Biochemist: The target is a Pedobacter protein listed as a hemoglobin, possibly just one domain of it, and the binder is a nanobody.

Target sequence: MNLNLKITLPEDFKILCDLFQVTPEEIINKFINRVSFPFYYSRPDGNERWATLFFLNEISEGNPSVQAELPLHEPFMDALAEVVFKHLDIGNKNVEKAELAGRMVMKKWHKHILAERKK

Starting nanobody: QVQLVESGGGLVQAGGSLRLSCTASGRTDNIFEMAWFRQAPGKEREFLATVQGSSGAAYYMDSVKGRFTISRDKGKNTVYLQMDSLKPEDTAVYYCTAFLLGSPDFSYWGQGTQVTVSS

Where does the nanobody sit?

Structural biologist: On a mostly helical surface, where hydrophobic target residues such as L53, L56 and F85 lie among charged ones such as R49 and D78. Every structure and outcome here is computed, not measured. Numbering is sequential along each chain, not by an antibody scheme.

Biochemist: Start with Q52->L in CDR2. The glutamine hydrogen-bonds to target Y41 and lies against D78 and A81. Is that expected to improve, impair or maintain binding?

Structural biologist: It is predicted to maintain it. Leucine keeps Y41 and A81 and adds F85, perhaps offsetting the lost hydrogen bond. The start remains the running best.

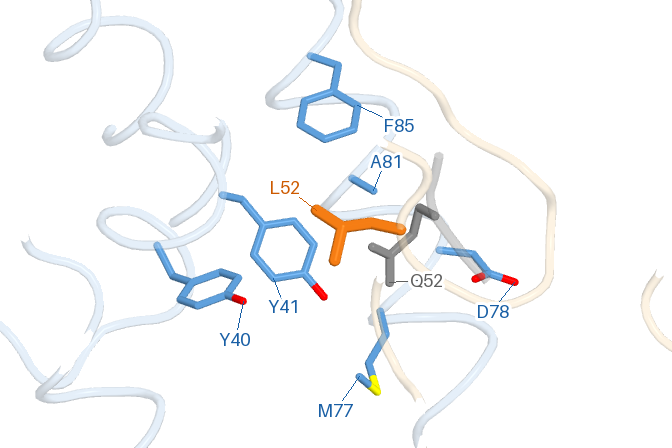
Q52->L near target Y41, D78, A81 and F85, with the old side chain gray, the new one orange and target residues blue. Each close-up shows one of several predicted models, with close polar atoms joined by dashes; the text goes by what most predictions agree on, which may be fewer bonds.

Biochemist: Next is Y59->S/F99->E/G102->S/P104->L. Y59 covers target P44, F85, L88 and D89, F99 meets L53, G102's backbone bonds to S60, and P104 has no steady partner. Would predicted binding rise or fall?

Structural biologist: Neither, by prediction, so it is not kept. S59 retains only F85, E99 still meets L53, and S102 and L104 merely graze the target. New hydrogen bonds from binder Q52 to target D78 and from L101 to S60 may compensate.

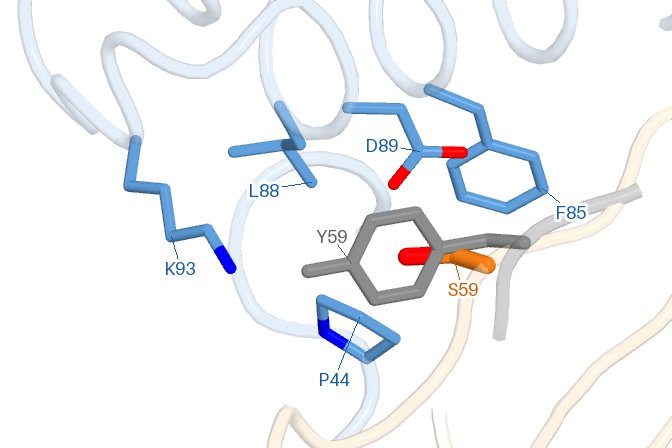
Y59->S beside target P44, F85, L88 and D89.

Biochemist: In CDR1, E33 hydrogen-bonds to target Y40 and forms a salt bridge with R49. Is the E33->V variant predicted to be stronger or weaker?

Structural biologist: Much weaker, as modelled, with no reliable placement on the target. Valine can make neither polar interaction, which probably explains it.

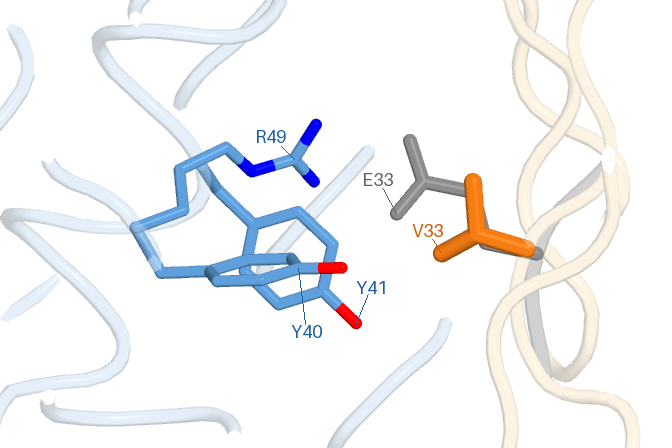
E33->V, laid onto the earlier design's pose, near target Y40, Y41 and R49.

Biochemist: Is E33->L, replacing the same partner of Y40 and R49, expected to make a weaker binder?

Structural biologist: Yes, far weaker in the prediction, and again the pose is uncertain. A longer hydrocarbon is no remedy, suggesting that the carboxylate matters more than bulk.

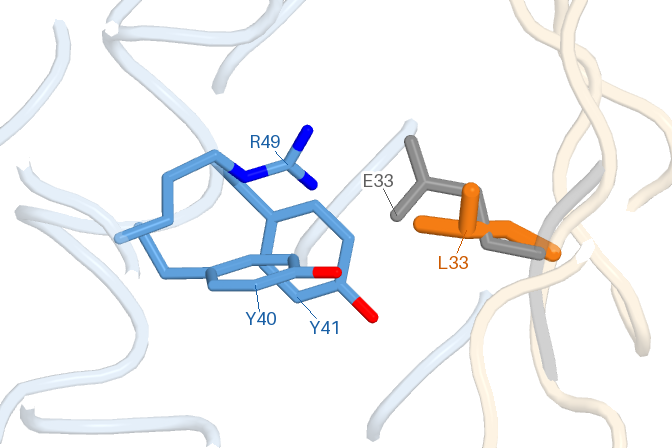
E33->L, laid onto the earlier design's pose, near target Y40, Y41 and R49.

Biochemist: Take F32->I/G53->D/S54->G/S55->R. F32 rests on target Y40, L56 and M77. G53 skims D78, while S54 and the S55 backbone hydrogen-bond to it. What is your estimate?

Structural biologist: It is predicted to impair binding, and no trustworthy pose emerges. Losing the ring or placing an acid beside target D78 could hurt, but the causes cannot be separated.

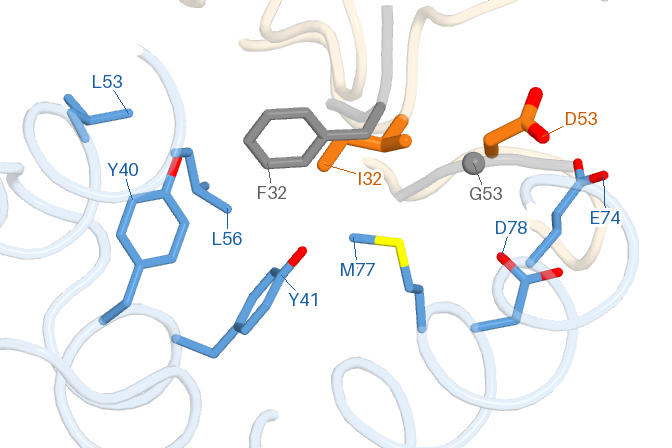
F32->I/G53->D among target Y40, L56, M77 and D78.

Biochemist: In CDR3, F99 touches target L53 and D105 has no consistent contact. Would F99->Y/D105->S be expected to raise or lower binding?

Structural biologist: Raise it, most likely, making this the running best. Y99 reaches target Y40 and R49 as well as L53, and binder Q52 gains a hydrogen bond to D78. S105 stays unengaged, so the tyrosine is the likelier contributor, though it is not isolated.

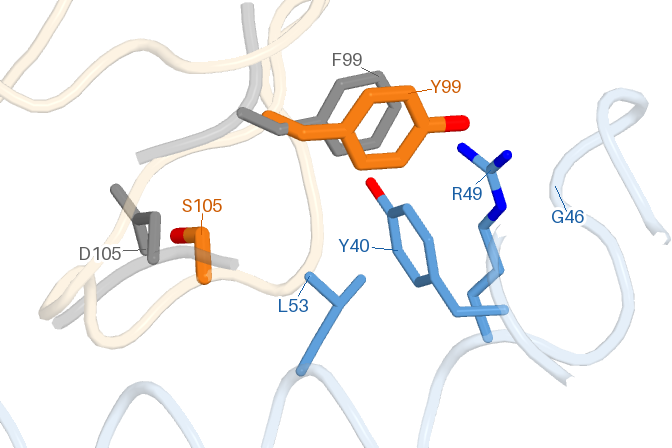
F99->Y/D105->S with target Y40, R49 and L53.

Biochemist: G53 sits at the edge of target D78, and F106 lies on L53 and F54. Is G53->R/F106->I modelled as stronger or weaker?

Structural biologist: Predicted to be far weaker, without a dependable pose. Arginine may not fit where glycine does, or isoleucine may suit that patch poorly.

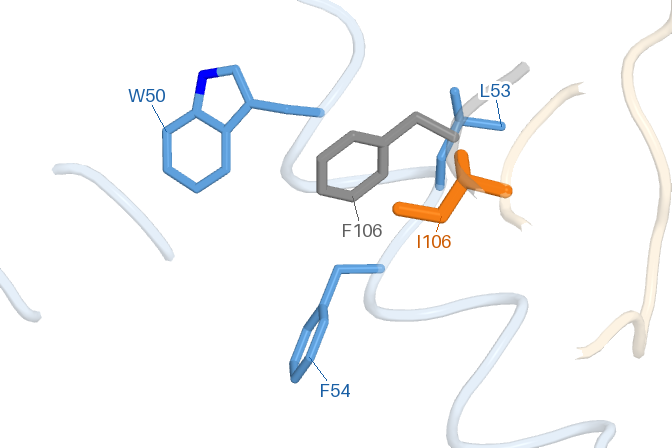
F106->I beside target W50, L53 and F54.

Biochemist: Q52 now hydrogen-bonds to both target Y41 and D78. Is Q52->L predicted to weaken this running best?

Structural biologist: Yes, severely in the model, which no longer settles on a pose. The substitution was neutral earlier, but the glutamine now seems to do more polar work. Tolerance can depend on the rest of the binder.

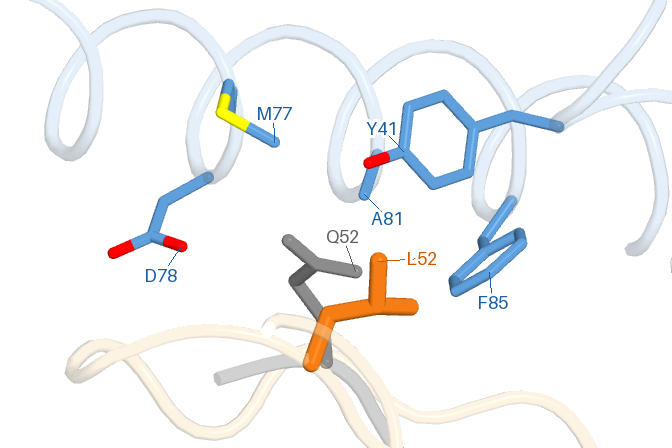
Q52->L near target Y41, D78, A81 and F85.

Biochemist: Y99 contacts target Y40, R49 and L53. How do you expect Y99->I to fare?

Structural biologist: It likely impairs binding, going by the prediction. Isoleucine holds only L53, and binder Q52 loses its hold on target D78. Phenylalanine and glutamate here also engaged only L53, so tyrosine's long, hydroxyl-tipped ring seems to supply useful reach.

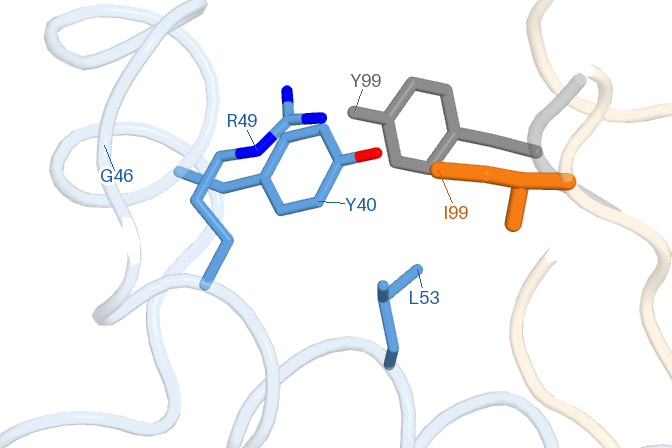
Y99->I near target Y40, R49 and L53.

Biochemist: L101, in CDR3, leans on target L56. Is L101->F predicted to raise or lower binding?

Structural biologist: The prediction raises it, and this becomes the running best. The ring spans target L56, L70 and M77, presumably burying more of a hydrophobic patch that leucine only partly covers.

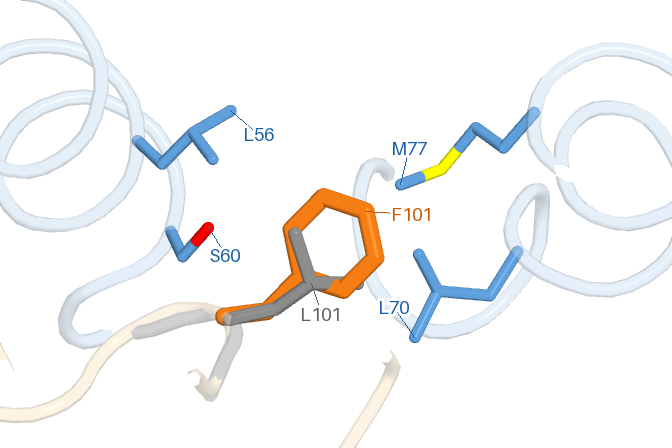
L101->F among target L56, S60, L70 and M77.

Biochemist: P104 only brushes target N57. With P104->G, is the prediction stronger or weaker?

Structural biologist: About equal, as computed, so proline stays. Glycine makes the same marginal contact.

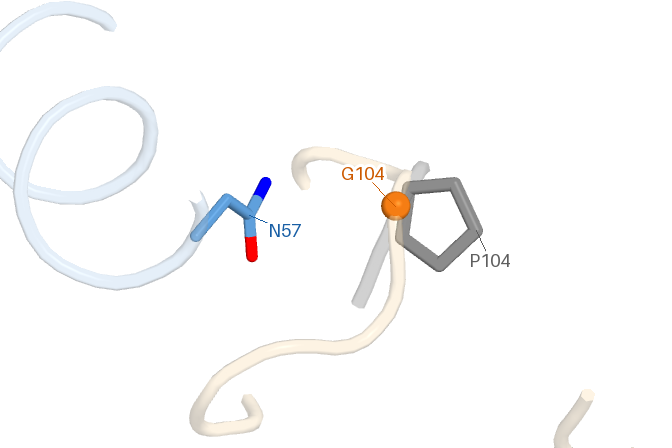
P104->G beside target N57.

Biochemist: Consider N30->R/A57->I/S103->G/F106->Q. N30 grazes target Q67 and L70, A57 touches E82, the S103 backbone bonds to N57, and F106 covers L53 and F54. Is this modelled as a weaker binder?

Structural biologist: No, it is predicted to be stronger and becomes the running best. I57 spreads across target D78, A81, E82 and F85, while R30 and G103 touch lightly and Q106 has no stable partner. Elsewhere, binder S105 meets target F54, F37 meets D45 and Y59 bonds to K93, though S55 lets go of D78. Isoleucine's wider coverage is a plausible cause, but the gain belongs to the whole set.

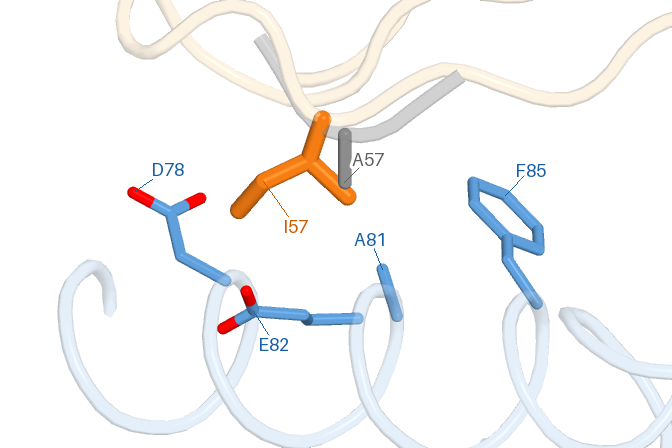
A57->I against target D78, A81, E82 and F85.

Biochemist: P104 still skims target N57, and S107 has no regular contact. Does P104->G/S107->P improve, impair or maintain predicted binding?

Structural biologist: It likely improves it, and both are carried forward. The G104 backbone now hydrogen-bonds to target N57, P107 grazes L53, and binder F32 also reaches L53. Glycine alone was neutral before, so the proline or the intervening substitutions may help reshape the loop.

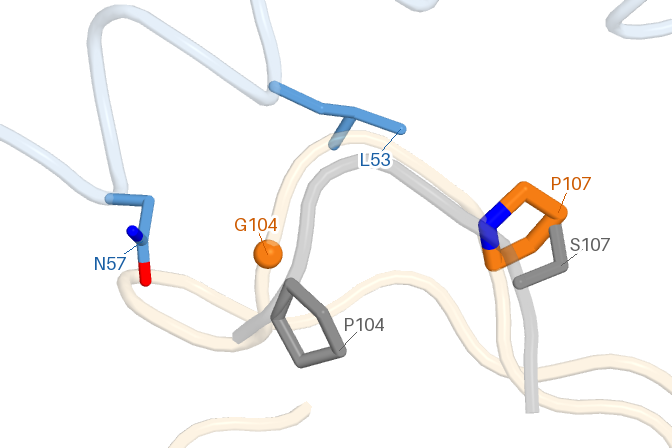
P104->G/S107->P near target L53 and N57.

Biochemist: Q52 bonds to target Y41 and D78, and I57 covers D78, A81, E82 and F85. Would Q52->R/I57->A be expected to raise or lower binding?

Structural biologist: Lower it sharply, most likely. R52 keeps the Y41 bond and forms salt bridges with target E74 and D78, while A57 holds only A81 and E82. Lost coverage or the cost of burying a charge may outweigh those bridges.

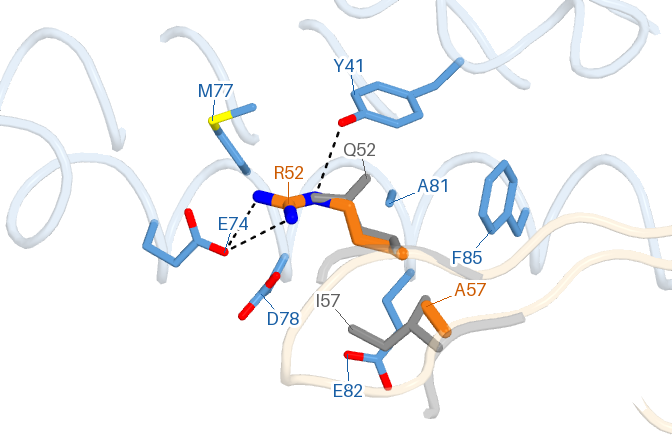
Q52->R/I57->A near target Y41, E74, D78, E82 and F85.

Biochemist: Now Q52->K/A58->T/G104->P/S105->D. Q52 has the same partners, A58 skims target F85, G104 bonds to N57, and S105 touches F54. Stronger or weaker, as computed?

Structural biologist: Far weaker, by prediction. K52 pairs with target D78 but loses the Y41 hydrogen bond, and T58 still just skims F85. P104, with no backbone NH, loses the N57 bond, and D105 puts a charge against W50 and F54. Binder F32, I57 and Y99 shed contacts too, so blame may be shared.

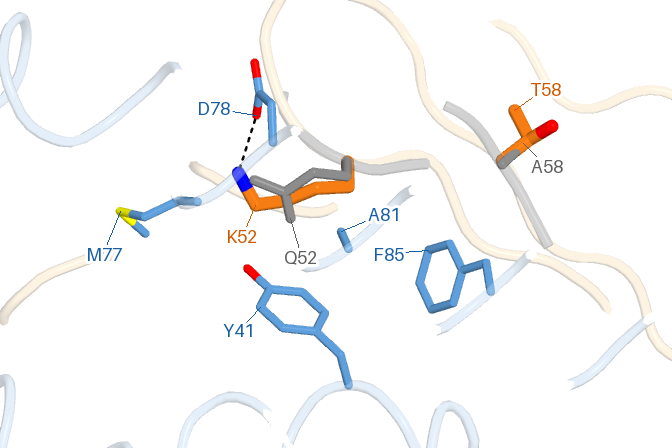
Q52->K/A58->T near target Y41, D78, A81 and F85.

Biochemist: G102 lightly touches target L56, N57 and S60, and Q106 grazes L53. Is G102->A/Q106->R expected to make a weaker binder?

Structural biologist: No, predicted binding is essentially unchanged, and the running best stands. A102 settles against S60 and R106 remains peripheral, apparently adding little.

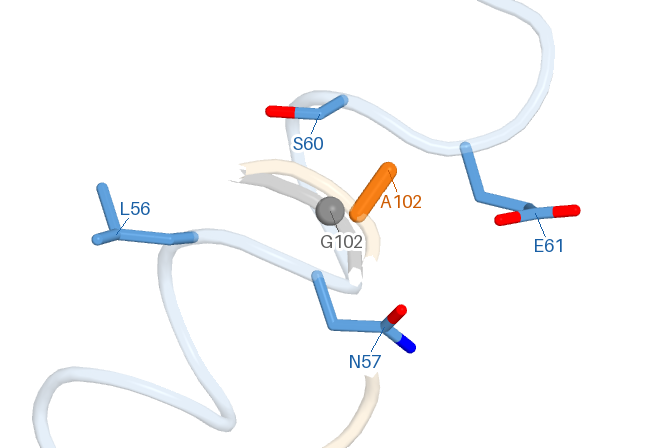
G102->A beside target L56, N57 and S60.

Biochemist: Which design is best overall?

Structural biologist: The one carrying N30->R/A57->I/F99->Y/L101->F/S103->G/P104->G/D105->S/F106->Q/S107->P. It is predicted to bind far better than the start, with a confidently modelled interface.

Final nanobody: QVQLVESGGGLVQAGGSLRLSCTASGRTDRIFEMAWFRQAPGKEREFLATVQGSSGIAYYMDSVKGRFTISRDKGKNTVYLQMDSLKPEDTAVYYCTAYLFGGGSQPYWGQGTQVTVSS

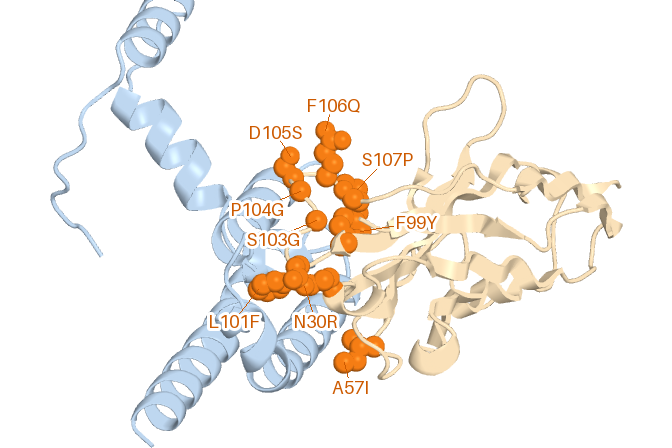
The whole final complex, with the target pale blue, the binder pale orange and side chains that differ from the start as orange spheres.

Biochemist: So what does this target want from a binder?

Structural biologist: The predictions favor a polar core: binder E33 paired with target Y40 and R49, and Q52 hydrogen-bonded to Y41 and D78. Around it they favor aromatic rings, with F32 over target Y40, L53, L56 and M77, Y99 reaching Y40, R49 and L53, and F101 on L56, V66 and L70. Binder I57 against the helix bearing A81 and F85, and G104 bonded to N57, also look useful, though both arrived with other substitutions. Binder positions 59, 102 and 106 seem more forgiving, at least in some combinations.

The predictions argue against aliphatic residues at binder positions 33 and 99, and against leucine at 52 once glutamine bridges both partners. Positive charges at 52 and larger residues at 53 fared poorly too, though only alongside other changes. A new salt bridge alone is no assurance of better predicted binding.